The nanobody in this study covered a patch of helices and loops on a FaeA-like family protein from Enterobacterales, a surface where prolines, methionines and aromatic rings lie among charged side chains. All structures were computed, and the effect of each change was inferred from those models, not measured.

Target sequence: MENRKNSTQPSQTDQVFNVISKLCTVQEMQMAPPPESWPSTRDVAEQCDFTIYKARYLLLKLTDSGLVMVTPSPVKNSLRWYK

Starting nanobody: QVQLVETGGGLVQAGGSLRLSCAASGNISRFYSLGWYRQAPGKQRELVAAIYSSGRTVYADSVQGRFTISRDNAKNAVYLQMNSLTPEDTAVYFCNAARVTVTPSARLNEYWGQGTQVTVSS

This is the structural model for those sequences.
Amino acid sequence: MENRKNSTQPSQTDQVFNVISKLCTVQEMQMAPPPESWPSTRDVAEQCDFTIYKARYLLLKLTDSGLVMVTPSPVKNSLRWYK
Amino acid sequence: QVQLVETGGGLVQAGGSLRLSCAASGNISRFYSLGWYRQAPGKQRELVAAIYSSGRTVYADSVQGRFTISRDNAKNAVYLQMNSLTPEDTAVYFCNAARVTVTPSARLNEYWGQGTQVTVSS
Repeated sequence: MENRKNSTQPSQTDQVFNVISKLCTVQEMQMAPPPESWPSTRDVAEQCDFTIYKARYLLLKLTDSGLVMVTPSPVKNSLRWYK
Repeated sequence: QVQLVETGGGLVQAGGSLRLSCAASGNISRFYSLGWYRQAPGKQRELVAAIYSSGRTVYADSVQGRFTISRDNAKNAVYLQMNSLTPEDTAVYFCNAARVTVTPSARLNEYWGQGTQVTVSS
């Protein structure tokens, strides 16, 4: 099956990954900053113009793929995400 | 179902060291995150350290430079080396593992150990 070229429309998963990448500061990749500073699900949802449920789903898919980290339990009453 | 069992807690003098171990009953390579949390009397449970499948680590500010998290996938184990302990480190320490499932819906699944007491005397 041949993929159709879509030169101007990234997938929703790619959109979320780009947003989380922009919300994370550039840092040494050996140690992440404290999770209190990480974007919340709401931060990502607002930037993508997605519902919180959609953003969470896509962020979890990225986490399953190893591209995003998530706090195992809430920090400041929300899961926190980092590239 | 994965079970996590902590060992290595105990009583130690301030300035001392302890090494906590967490043995998992299942394959820990399937978890995106392995970590240590602690809870002191009257306080909320807090993250101490985590190690992710990428190898990246995270530490609470209060322990950075003193504690080191590591993992050994072959032994299905996670470790916390705690140095330069102070009475403020006194707490029950819990091992945590987390994984994601995406079918039929995306879920974050956490697994917790029963905890091991660490007591640091002055």

Residues are numbered sequentially along each chain, not by an antibody scheme. Every change was made in the binder and compared with the reference, the best design up to that point.

## Candidate 1: S33->H

In CDR1, S33 only grazed the target's P72. The predicted consequence of S33->H was much stronger binding, and this candidate became the reference. H33 packed against P72, while the binder's R56 gained contact with target A32. The flat imidazole probably covered the proline ring in a way that little serine could not.

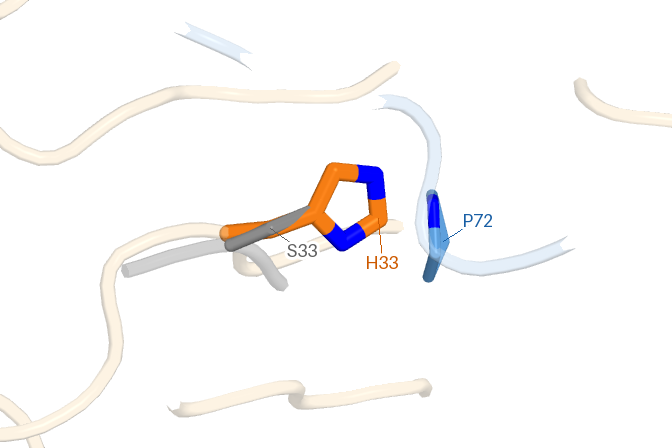
S33->H beside target P72, with the old side chain gray, the new one orange and target residues blue. Throughout, dashed lines are the polar contacts of just the one model drawn; the text goes by what most predictions agree on, which may be fewer bonds.

## Candidate 2: H33->L

H33, resting on target P72, was next replaced by leucine. The binder bearing H33->L was predicted to stick far worse than the reference. No reliable bound arrangement emerged. Hydrophobicity alone was evidently insufficient, perhaps because a branched side chain fitted the proline less well than a flat one.

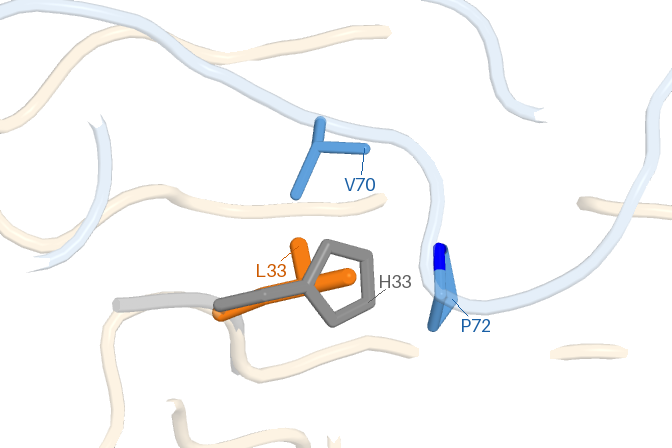
H33->L near target V70 and P72.

## Candidate 3: Y52->T

In CDR2, Y52 lay against target W38 and M69 and hydrogen-bonded to the backbone of V70. With Y52->T in place, modelled engagement was far poorer, and the binder could not be placed with confidence. Threonine keeps a hydroxyl but probably lacked the reach for that bond and the ring for packing.

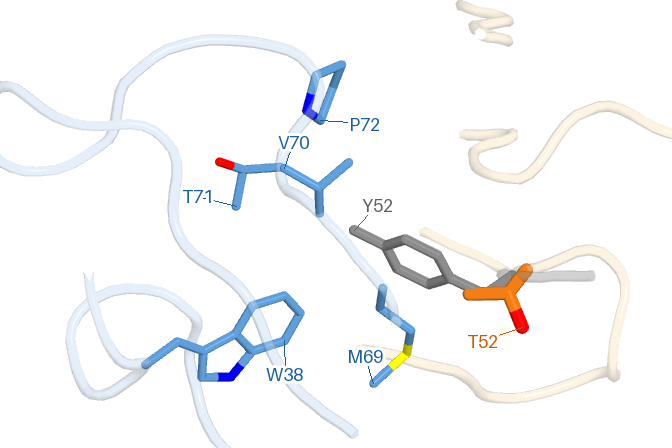
Y52->T laid onto the earlier pose, with target W38, M69, V70 and P72.

## Candidate 4: R56->N

The binder's R56, in CDR2, hydrogen-bonded to the backbone of target E28, M29 and K83 and leaned on Q30, A32, M69 and Y82. Grafting R56->N onto the reference loosened its predicted grip. Asparagine retained only the M69 contact, and was probably too short to bridge these separate stretches of chain.

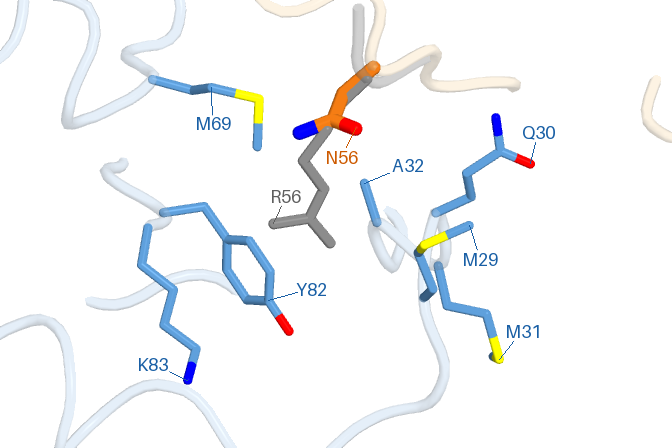
R56->N among target M29, Q30, A32, M69, Y82 and K83.

## Candidate 5: Y59->E and P104->Y

Y59 in CDR2 rested on target M31, while P104 in CDR3 had no lasting contact. With both changes, the binder outperformed the reference in the prediction and replaced it. E59 still met M31, Y104 brushed target Y57, and the binder's Q64 left M31. These contacts did not explain the gain, and neither change could be credited alone.

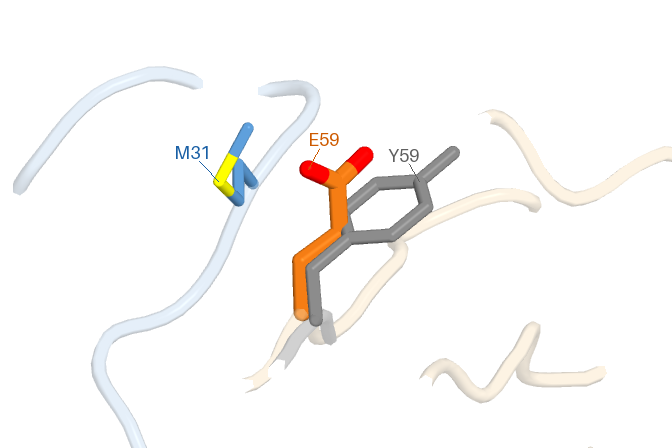
Y59->E beside target M31.

## Candidate 6: V100->T and Y104->H

In CDR3, V100 sat against target L60, T63 and D64, and Y104 skimmed Y57. The expected consequence of V100->T with Y104->H was preserved binding, so the reference stayed. T100 lost L60 but added a hydrogen bond to D64, while H104 still skimmed Y57. The polar gain may have offset the lost packing.

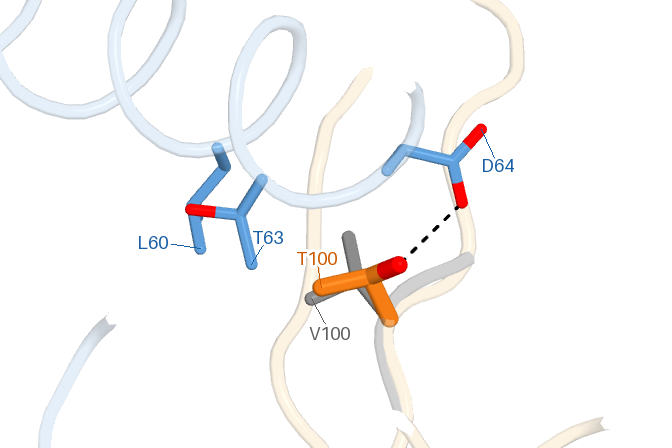
V100->T beside target L60, T63 and D64.

## Candidate 7: R56->H

In the reference, binder R56 bonded to the backbone of target M29 and K83 and touched A32, M69 and Y82. The binder bearing R56->H was predicted to hold less well. Histidine contacted Q30 and M69 without those hydrogen bonds, again suggesting a need for arginine's length and guanidinium group.

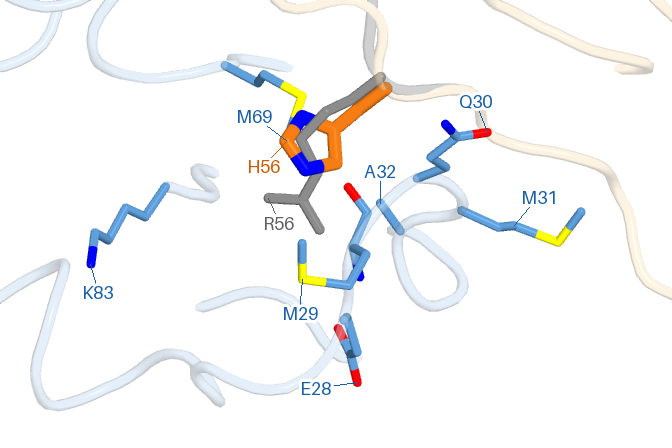
R56->H among target M29, Q30, A32, M69 and K83.

## Candidate 8: N96->K and E110->I

Both CDR3 residues bordered target P72, N96 lightly and E110 more closely. With N96->K and E110->I in place, computed engagement fell far below the reference, and no dependable complex formed. Together they added bulk and shifted the charge toward positive near the proline, but their effects could not be separated.

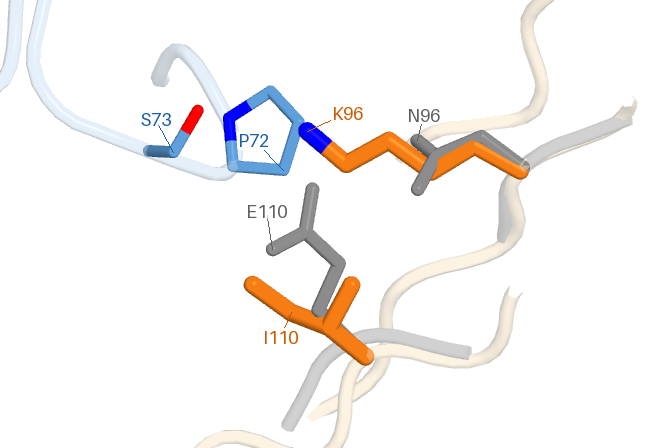
N96->K and E110->I laid onto the earlier pose, near target P72 and S73.

## Candidate 9: E110->K

Here E110, which packed on target P72, was changed alone. Grafting E110->K onto the reference greatly loosened its predicted grip, leaving no trustworthy placement. Both candidates lacking this glutamate had fared badly, so its charge or its support of the CDR3 loop may have mattered, although it had shown no salt bridge to the target.

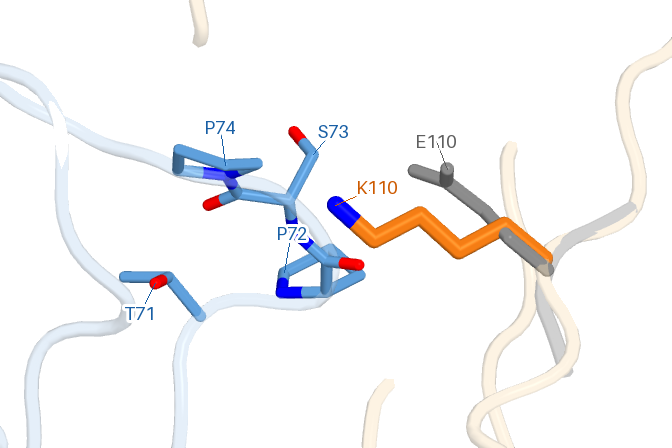
E110->K laid onto the earlier pose, near target T71, P72, S73 and P74.

## Candidate 10: V58->L and S105->G

V58 in CDR2 nestled against target P35 and W38, and S105 in CDR3 grazed Y57. Assessed together, V58->L and S105->G underperformed the reference in the model. L58 kept both partners and added A32, while G105 still grazed Y57. Leucine may have crowded the site, or glycine may have made the loop too flexible.

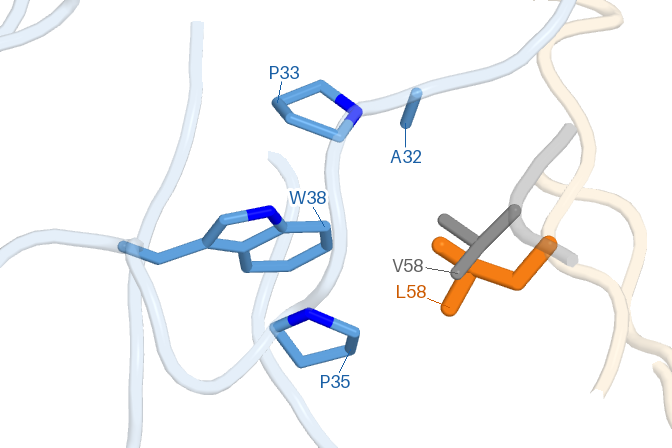
V58->L beside target A32, P33, P35 and W38.

## Candidate 11: H33->N and S53->D

H33 lay on target P72, and S53 in CDR2 scarcely reached G66. The predicted consequence of H33->N with S53->D was essentially unchanged binding, and neither was kept. N33 packed on P72 and D53 remained marginal. Elsewhere, binder A98 gained P72 and binder R56 lost A32. Asparagine's planar amide may have substituted for the ring.

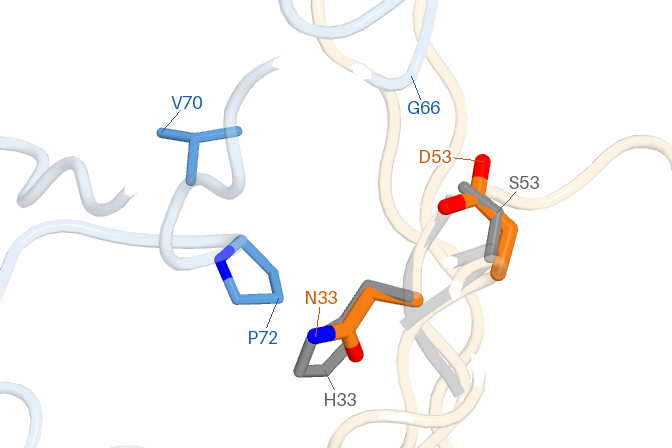
H33->N and S53->D near target G66, V70 and P72.

## Candidate 12: S105->F

S105 made only glancing contact with target Y57. The binder bearing S105->F was expected to stick about as well as the reference, which was retained. Phenylalanine got no firmer hold on Y57, suggesting that this side chain lay largely outside the interface.

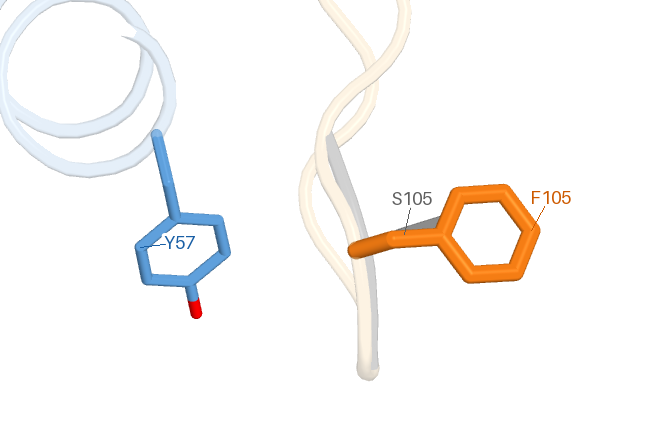
S105->F near target Y57.

## Candidate 13: L108->I

L108 in CDR3 contacted a hydrophobic cluster of target L60, V70 and P72. With L108->I in place, predicted engagement improved, and the candidate became the reference. I108 kept those partners and also reached L79, while binder A98 settled against P72. Moving the branch nearer the backbone probably gave a closer fit at the same size.

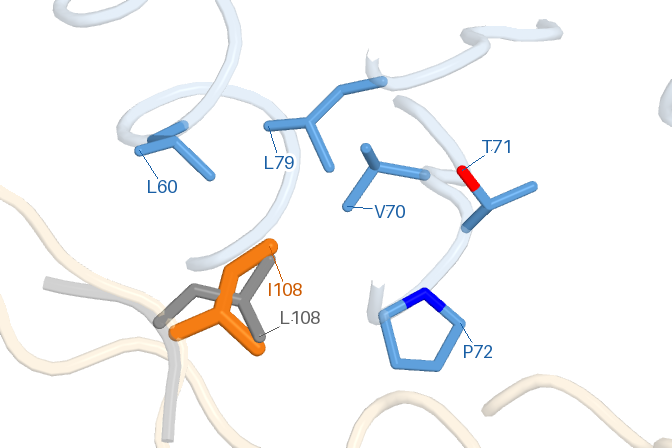
L108->I among target L60, V70, P72 and L79.

## Candidate 14: H33->F

H33 still rested on target P72. Grafting H33->F onto the reference left its modelled grip about the same, so histidine stayed. F33 packed on P72 too. Histidine, phenylalanine and, in a paired change, asparagine had all served where leucine had not, pointing to flatness more than polarity.

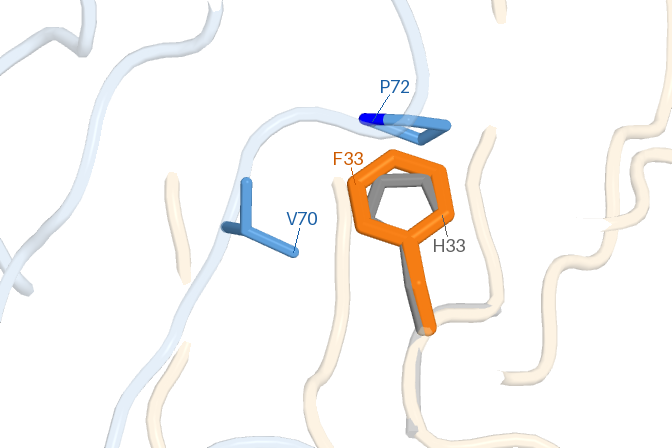
H33->F near target V70 and P72.

## Candidate 15: N96->F

N96 had only a faint contact with target P72. On assessment, N96->F was predicted to underperform the reference. F96 packed on P72, but binder E110 lost that contact and binder Y52 no longer packed on V70. The added ring probably displaced neighbors that were already well seated.

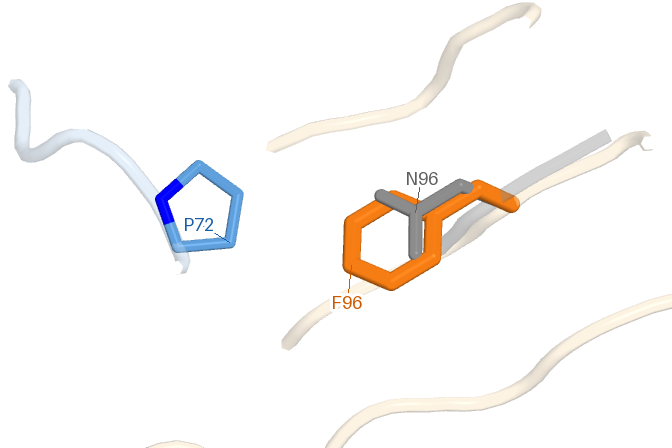
N96->F beside target P72.

## Candidate 16: Y52->N

Y52 packed on target W38, M69 and V70 and bonded to the V70 backbone. The computed consequence of Y52->N was much weaker binding, with no credible bound arrangement. As with threonine, a small polar group apparently could not replace a ring that both filled space and positioned a hydroxyl.

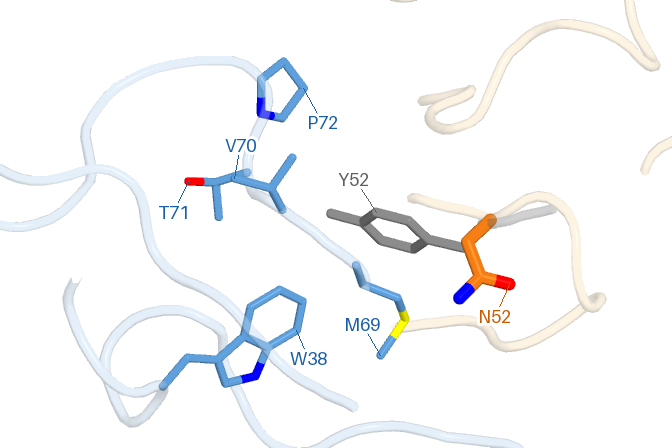
Y52->N laid onto the earlier pose, with target W38, M69, V70 and P72.

## Candidate 17: R56->N

R56->N was tried on the updated reference, where arginine still bonded to the backbone of target M29 and K83 and touched A32, M69 and Y82. This binder was predicted to stick worse. N56 met only Q30 and M69, and a new hydrogen bond from binder T57 to the Q30 backbone apparently did not compensate.

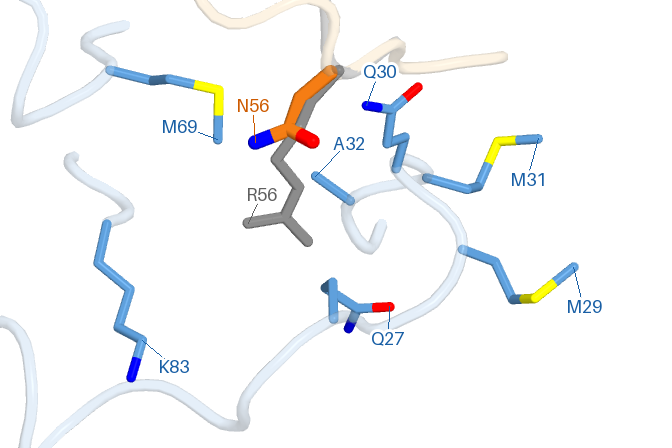
R56->N among target M29, Q30, A32, M69 and K83.

## What the predictions favored

The best design was candidate 13, carrying S33->H, Y59->E, P104->Y and L108->I. Its interface was modelled confidently, and its predicted binding was far better than that of the start.

Final nanobody: QVQLVETGGGLVQAGGSLRLSCAASGNISRFYHLGWYRQAPGKQRELVAAIYSSGRTVEADSVQGRFTISRDNAKNAVYLQMNSLTPEDTAVYFCNAARVTVTYSARINEYWGQGTQVTVSS

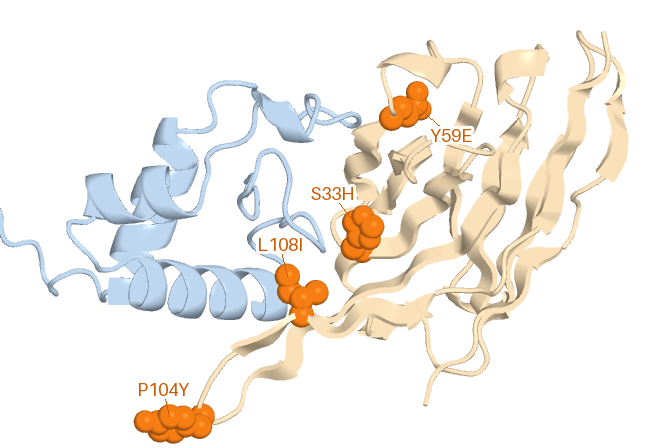
The final complex, with the target pale blue, the binder pale orange and the changed side chains as orange spheres.

The predictions favored a flat side chain at binder position 33 against target P72, isoleucine at 108 in the adjoining hydrophobic cluster, and glutamate retained at 110. In CDR2 they favored tyrosine at 52, packing on target W38 and M69 and bonding to V70, and arginine at 56, reaching the backbone of M29 and K83. Binder Y32, T57 and A106 also made hydrogen bonds but were never varied. Positions 104 and 105 appeared tolerant, and E59 and Y104 were supported only as a pair.

The predictions disfavored shorter side chains at binder positions 52 and 56, leucine at 33, lysine at 110 and a bulky ring at 96. Around target P72, they rewarded a close fit that left neighboring contacts intact.